The binder covers a patch of a Terrabacteria group glutathione S-transferase where a helix lies beside a strand. The surface is largely hydrophobic, with acidic side chains at its edges.

Target sequence: MGEEKTIYHIVSNNLWIKSLEQGEYRGDTLDTEGFIHFSLVNQVLATANRHYHGVKGLVLLQVNTERLSSELKYEAAPWGESFPHLYGALNLDAVTCVFDFIPDANGDFVKLPF

Starting binder, a helical minibinder of 86 residues: HIPFEEWLLQNLLKYARIIAAQGGSEYAEVVRELDRARTDRERLAVAERGSAVGERDRARGLFGEDVNSFLGYVKAYVATLRKKLQ

Predicted structure:
């Protein structure tokens, strides 16, 4: 179960670019919740539609879990589904790809950008 | 998979080309010089100049969000190359 090599994170392009300039990615939840939220590949679209419906200017980060310097835990949401949570900053050299992530005309995310 | 520095290079070139299309002729020069570069030392010198051009243009309010994106990628690329060349 903890053998997933690739996990994903949805973020605004503005925050992502700021993180590139700063040399690490902390997101907007690390200080308040204690971890960064990630998704498995099959969780990305549901997460996008639950939290980012109609939101433009997003990117999807593809991350290699074997390169992470912070602790990764899989923790259950209230409905029982487990999600990857990163307890610390995301080191940028764990990011393998970045994709533009754009909803359709109705604001729905209907396919992965890859 | 590709090395992180190559991924950074691909993205800084993407935004340099976007800005060049908006009339940013110095960004077209950065693209050409990076295409010609043969060593990491040469790439670093070009990227450092590109970063300076981007900082100047951002301070002048030119090219909007595209220069912000370019600066994020080029500064990360410079940092990565400096570490590699230590």
């Amino acid at each position: 179960m903890g053998e997933e090599k690739t996990i994903y994170h949805i973020v605004s392009n503005n925050l992502w670019i700021k993180s590139l300039e700063q040399g690490e990615y902390r997101g907007d939840t690390l200080d308040t919740e204690g971890f960064i939220h990630f998704s498995l590949v099959n969780q990305v679209l549901a997460t996008a539609n639950r939290h980012y419906h109609g939101v433009k200017g997003l990117v999807l980060l593809q991350v290699n879990t074997e390169r992470l310097s912070s602790e990764l835990k899989y923790e259950a949401a209230p409905w029982g589904e487990s999600f990857p949570h990163l307890y610390g900053a995301l080191n940028l050299d764990a990011v393998t790809c970045v994709f533009d992530f754009i909803p359709d005309a109705n604001g729905d995310f209907v396919k992965l950008p890859f | 998979h590709i090395p992180f520095e190559e991924w950074l290079l691909q993205n800084l070139l993407k935004y340099a080309r976007i800005i060049a299309a908006q009339g940013g002729s110095e960004y077209a020069e950065v693209v050409r010089e990076l295409d010609r570069a043969r060593t990491d030392r040469e790439r670093l010198a070009v990227a450092e100049r590109g970063s300076a051009v981007g900082e100047r243009d951002r301070a002048r309010g030119l090219f909007g969000e595209d220069v912000n994106s370019f600066l994020g990628y080029v500064k990360a690329y410079v940092a990565t190359l400096r570490k590699k060349l230590q």

All structures and outcomes here are computed, and none has been confirmed by experiment.

At the start, Phe4, Trp7 and Leu8 in binder helix 1 and Tyr73 in helix 4 rest on hydrophobic target residues, while Arg58 and Lys75 form salt bridges with target Glu21. Residues belong to the binder unless marked as the target's. Each variant is compared with the parent, the best design so far.

## Variant 1

Problem: What happens with tryptophan in place of Phe4, alanine in place of Ser69 and methionine in place of Ala76?

Solution: Binding is predicted to weaken. In the parent, Phe4 rests on target Leu92, while Ser69 and Ala76 graze the target helix. The larger side chains may crowd the interface, but the variant cannot be placed reliably.

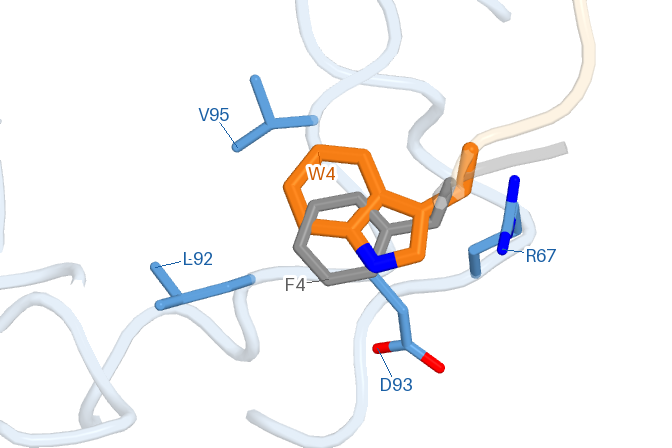
Tryptophan in place of Phe4 near target Leu92, with the old side chain gray, the new one orange and target residues blue. Dashes in these pictures mark polar contacts in a single prediction; only those that persist from model to model count as bonds in the text.

## Variant 2

Problem: What about asparagine in place of Arg58, threonine in place of Ser69 and aspartate in place of Lys75?

Solution: This is predicted to weaken binding. The new contacts are uncertain, but target Glu21 loses both positive partners, and Asp75 may repel it.

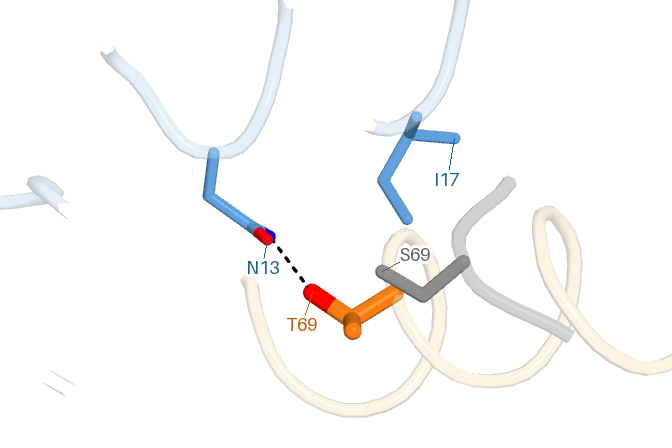
Threonine in place of Ser69, with target Asn13 and Ile17.

## Variant 3

Problem: What does leucine in place of Ser69 do alone?

Solution: It is predicted to weaken binding. Ser69, in helix 4, only brushes target Ile17. Leucine might seem a natural partner for isoleucine, but no dependable complex emerges, suggesting too little room.

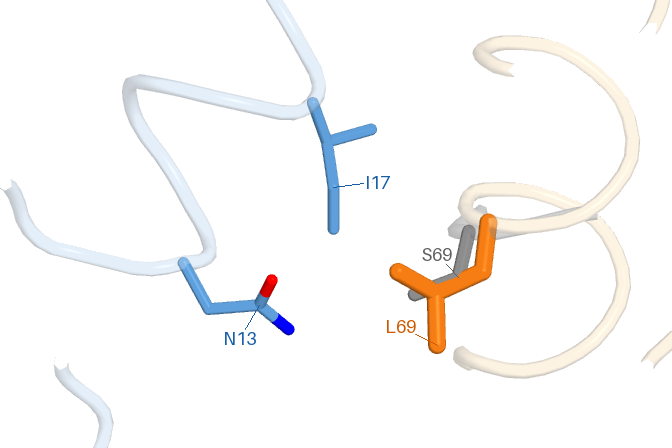
Leucine in place of Ser69, with target Asn13 and Ile17.

## Variant 4

Problem: How does the binder fare with tryptophan in place of His1, lysine in place of Gly72 and arginine in place of Lys75?

Solution: Predicted binding weakens. His1 has no steady partner, and arginine keeps the charge facing target Glu21. Gly72 lies close to the target helix, where lysine may not fit, though the new arrangement is uncertain.

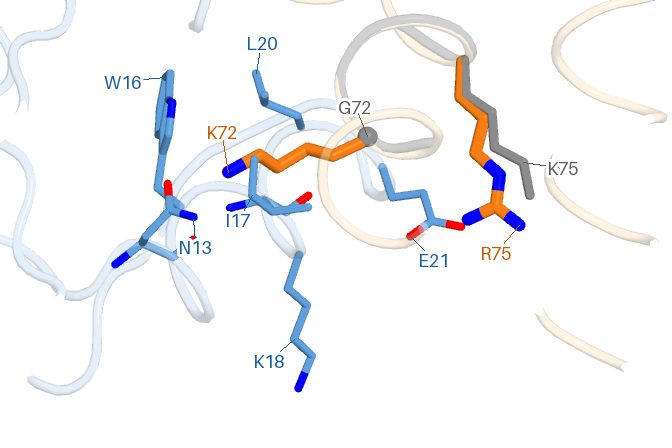
Lysine in place of Gly72 and arginine in place of Lys75, overlaid on the parent's pose near target Ile17, Leu20 and Glu21.

## Variant 5

Problem: What follows from tyrosine in place of Leu8, histidine in place of Asn68 and glycine in place of Tyr73?

Solution: Binding is predicted to weaken greatly. Leu8 and Tyr73 both cover target Leu20, and Tyr73 also meets target Ile17. Glycine removes that ring and may loosen helix 4, which could explain why the variant finds no clear position.

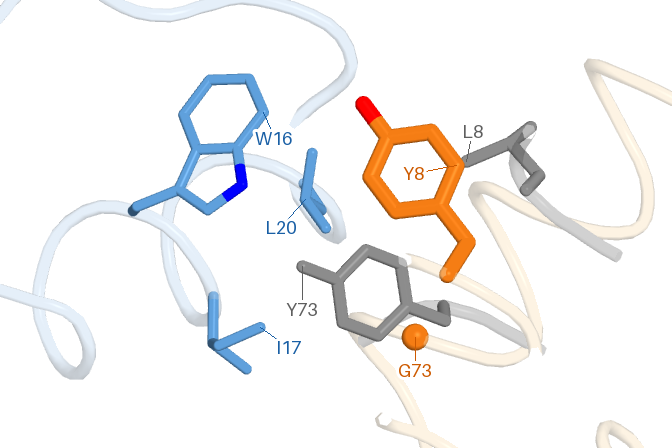
Tyrosine in place of Leu8 and glycine in place of Tyr73, with target Trp16, Ile17 and Leu20.

## Variant 6

Problem: What about methionine in place of Phe4, leucine in place of Trp7 and aspartate in place of Ala76?

Solution: These are predicted to weaken binding sharply. The rings that met target Leu92, Trp16 and Val98 disappear, and a charge arrives near hydrophobic target Leu20. Any of these could matter, and the new contacts are unresolved.

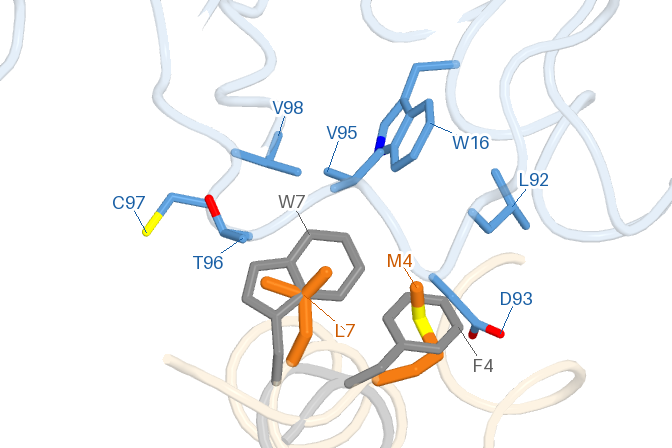
Methionine in place of Phe4 and leucine in place of Trp7, with target Trp16, Leu92 and Val98.

## Variant 7

Problem: What comes of alanine in place of Arg58, aspartate in place of Glu65 and arginine in place of Tyr73?

Solution: Much weaker binding is predicted. Glu65 has no steady contact, so the likelier causes are removing a salt bridge to target Glu21 and putting a charge against target Ile17 and Leu20. No reliable structure confirms this.

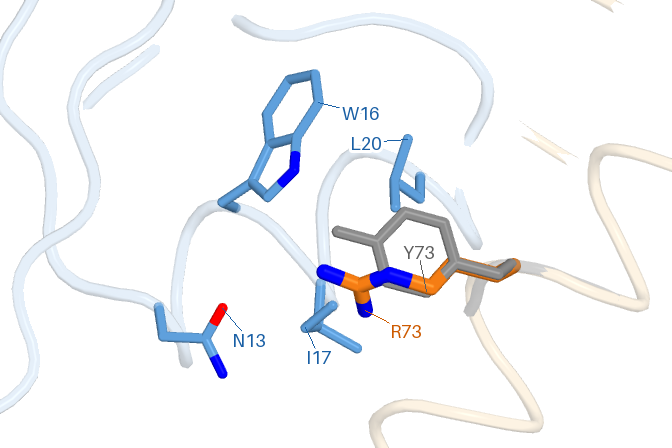
Arginine in place of Tyr73, overlaid on the parent's pose near target Ile17 and Leu20.

## Variant 8

Problem: What does methionine in place of His1 do alone?

Solution: It is predicted to strengthen binding. Histidine, in the terminal loop, has no lasting contact, whereas methionine lies against target Cys97, Phe99 and Phe114. Its flexible, nonpolar chain probably suits this hydrophobic patch.

This variant becomes the parent. In its model, Phe4 nestles among target Trp16, Leu20, Val95 and Val98 and makes a backbone hydrogen bond with target Thr96. Ala76 rests on target Leu20, and Lys83 forms a salt bridge with target Asp93.

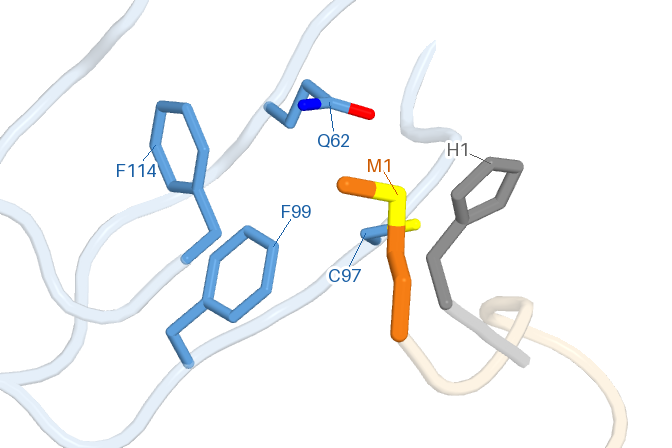
Methionine in place of His1 near target Cys97, Phe99 and Phe114, with the old binder overlaid on the new pose.

## Variant 9

Problem: What happens with phenylalanine in place of Ile2, arginine in place of Lys75 and glycine in place of Ala76?

Solution: Binding is predicted to weaken greatly. Arg75 keeps the salt bridge to target Glu21, but Gly76 hardly reaches target Leu20, position 2 loses its light touch on the target strand, and Met1 leaves target Phe114. Lost packing and a more flexible helix are plausible causes.

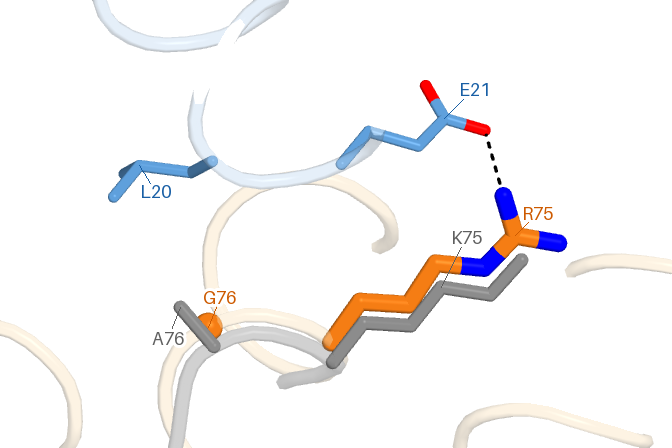
Arginine in place of Lys75 and glycine in place of Ala76, with target Leu20 and Glu21.

## Variant 10

Problem: What about tyrosine in place of Phe4, glycine in place of Asn68 and asparagine in place of Ser69?

Solution: Predicted binding falls steeply. Tyrosine brings a hydroxyl into Phe4's hydrophobic surroundings, while the other substitutions alter helix 4 beside target Ile17. With the complex uncertain, their effects cannot be separated here.

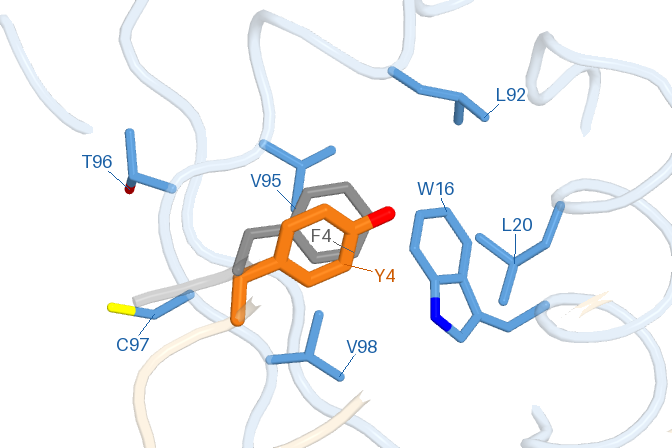
Tyrosine in place of Phe4, with target Trp16, Leu20 and Val98.

## Variant 11

Problem: What follows from methionine in place of Phe4, phenylalanine in place of Leu71 and glutamine in place of Tyr73?

Solution: The set is predicted to weaken binding severely. Leu71 only skims target Glu21, so removing two aromatic rings from around target Leu20 probably matters more, although the new contacts are unclear.

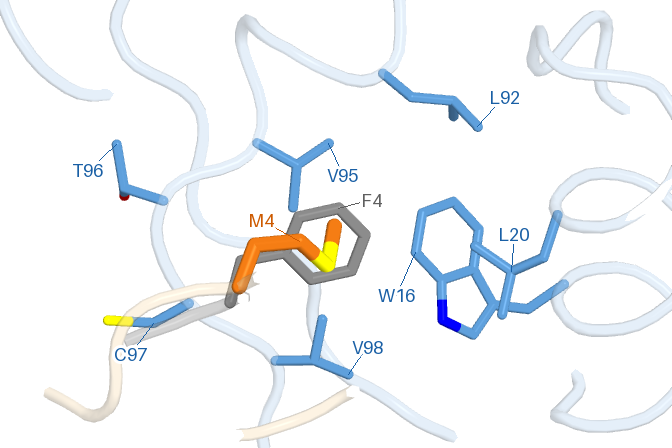
Methionine in place of Phe4, overlaid on the parent's pose near target Trp16, Leu20 and Val98.

## Variant 12

Problem: What does tyrosine in place of Phe4 do alone?

Solution: It is predicted to weaken binding greatly. One added hydroxyl leaves the binder without a dependable placement. The pocket around target Trp16, Leu20, Val95 and Val98 probably lacks room or a hydrogen bond partner for it, which could also account for variant 10.

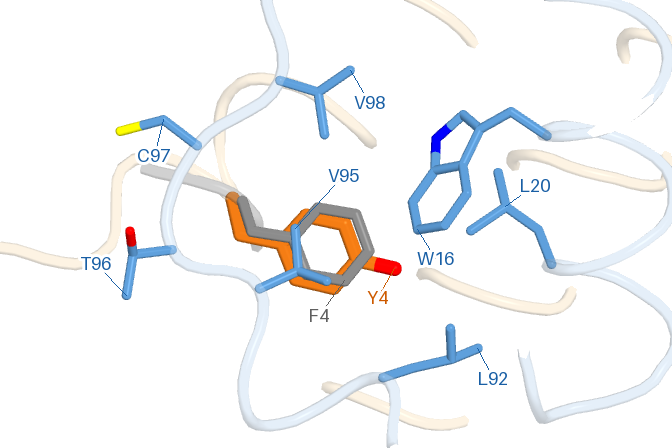
Tyrosine in place of Phe4, among target Trp16, Leu20, Val95 and Val98.

## Variant 13

Problem: How does the binder fare with phenylalanine in place of Ser69, tryptophan in place of Gly72 and valine in place of Ala76?

Solution: Far weaker binding is predicted. Three small residues facing target Ile17 and Leu20 all grow. The fit is unresolved, but their bulk may hold the helices apart.

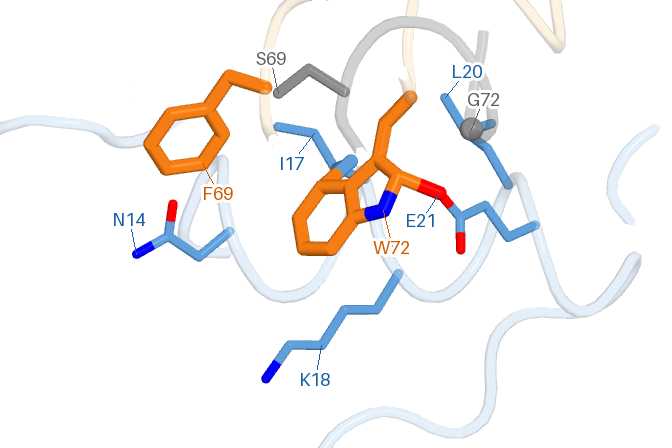
Tryptophan in place of Gly72 and phenylalanine in place of Ser69, with target Ile17, Leu20 and Glu21.

## Variant 14

Problem: What comes of lysine in place of Arg58, isoleucine in place of Ser69 and asparagine in place of Leu71?

Solution: Binding is predicted to weaken sharply. Lysine may not reproduce arginine's salt bridge to target Glu21, and isoleucine may crowd target Ile17. Without a trustworthy complex, both ideas remain tentative.

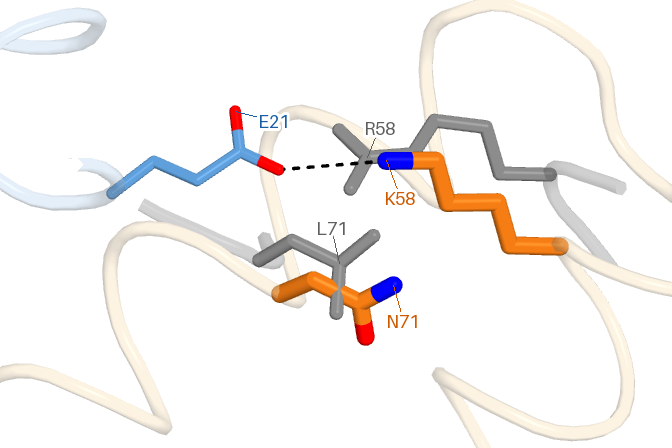
Lysine in place of Arg58 and asparagine in place of Leu71, with target Glu21.

## Variant 15

Problem: What about leucine in place of Ile2, glycine in place of Pro3 and glutamine in place of Arg58?

Solution: These are predicted to weaken binding greatly. Neutral glutamine cannot form a salt bridge with target Glu21, and glycine may loosen the loop beside target Thr96 and Cys97. The binder's position is left in doubt.

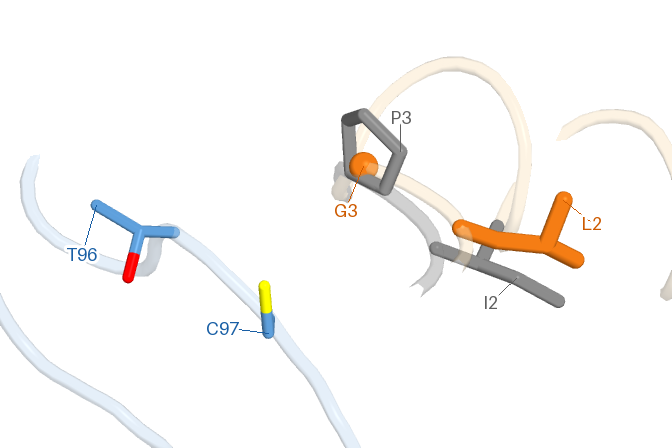
Leucine in place of Ile2 and glycine in place of Pro3, overlaid on the parent's pose near target Thr96 and Cys97.

## Variant 16

Problem: What happens with tyrosine in place of Leu8 and phenylalanine in place of both Lys75 and Lys83?

Solution: Predicted binding becomes much weaker. The lysines that paired with target Glu21 and Asp93 are gone, and tyrosine may fit target Leu20 less well than leucine. The new contacts cannot be assigned.

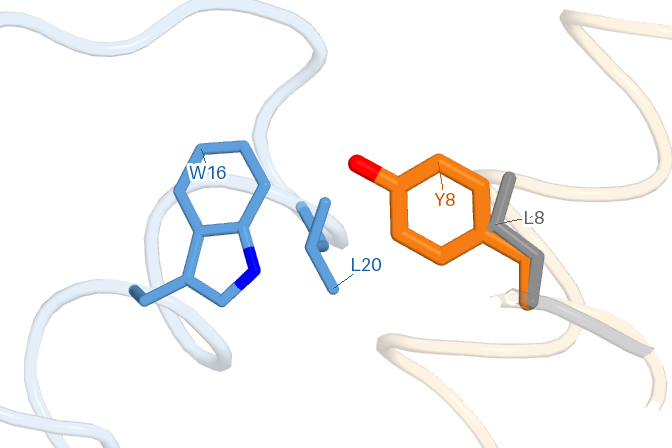
Tyrosine in place of Leu8, overlaid on the parent's pose near target Trp16 and Leu20.

## Variant 17

Problem: What follows from tyrosine in place of Trp7, aspartate in place of Asn68 and alanine in place of Ser69?

Solution: Binding is predicted to strengthen greatly. Tyr7 still rests on target Val98 and makes a hydrogen bond to target Trp16, where tryptophan only packed. Positions 68 and 69 keep their glancing contacts, and Met1 loses target Phe114. The hydrogen bond is a plausible cause, though no variant isolates it. All three substitutions pass into the new parent.

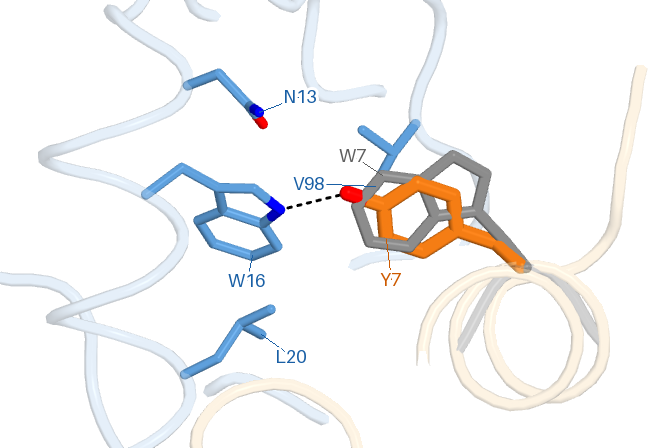
Tyrosine in place of Trp7, with target Trp16 and Val98.

## Variant 18

Problem: What comes of serine in place of Pro3, proline in place of Ser25 and alanine in place of Gly54?

Solution: They are predicted to strengthen binding. Ser3 grazes target Thr96 as proline did, and positions 25 and 54, in helices 2 and 3, have no steady target contact. Ala69 now settles against target Ile17, but the substituted residues' own contacts do not explain the gain. This variant becomes the parent.

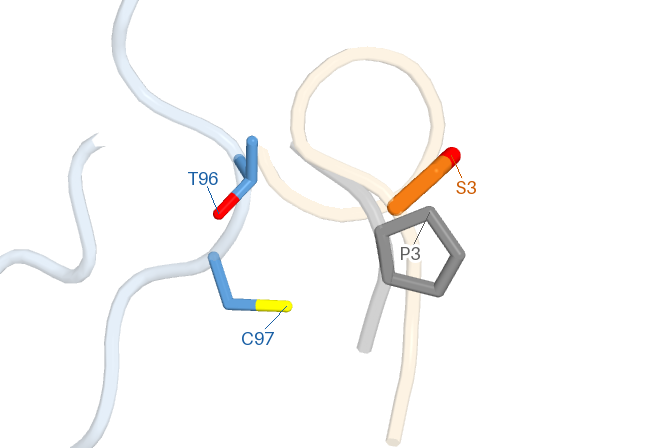
Serine in place of Pro3, with target Thr96 and Cys97.

## Variant 19

Problem: What does serine in place of Ala69 do alone?

Solution: Predicted binding is essentially unchanged, and the parent stays. Packing against target Ile17 fades to a light touch, so that contact seems to add little. This also hints that the gain in variant 17 owes more to Tyr7 or Asp68.

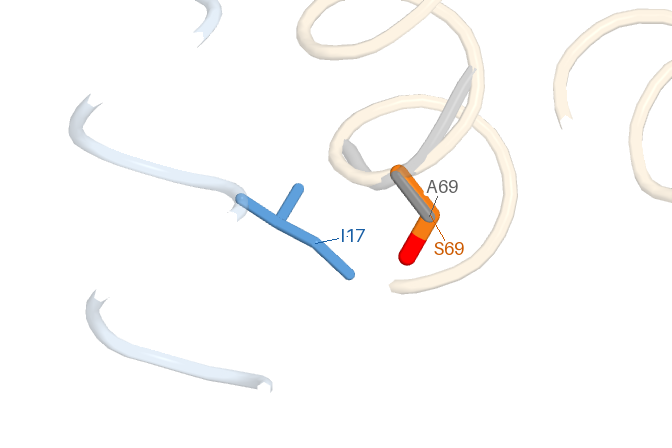
Serine in place of Ala69, with target Ile17.

## The resulting design

The best design is variant 18, predicted to bind far more strongly than the start. It carries Met1, Ser3, Tyr7, Pro25, Ala54, Asp68 and Ala69.

Final sequence: MISFEEYLLQNLLKYARIIAAQGGPEYAEVVRELDRARTDRERLAVAERGSAVAERDRARGLFGEDVDAFLGYVKAYVATLRKKLQ

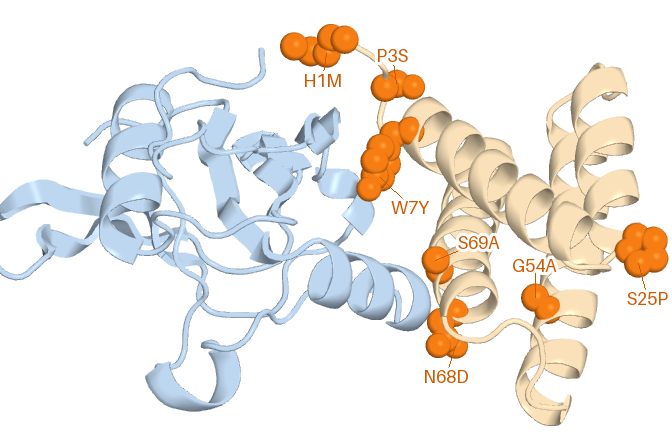
The whole final complex, with the target pale blue, the binder pale orange and side chains that differ from the start as orange spheres.

## What this target wants

The predictions favor a closely fitted hydrophobic center. Single substitutions give the clearest evidence: methionine at position 1, against target Cys97 and Phe99, and phenylalanine rather than tyrosine at position 4. Grouped substitutions suggest tyrosine at position 7 to hydrogen bond with target Trp16, and Leu8, Tyr73 and Ala76 to cover target Leu20.

At the edges, the favored designs keep positive charges, with Arg58 and Lys75 facing target Glu21 and Lys83 facing target Asp93, though none is tested alone. Helix 4 appears to need small residues where it passes the target helix: alanine or serine at 69, glycine at 72 and alanine at 76. The predictions argue against adding bulk there, removing the salt bridges, or giving up the rings of Phe4 and Tyr73.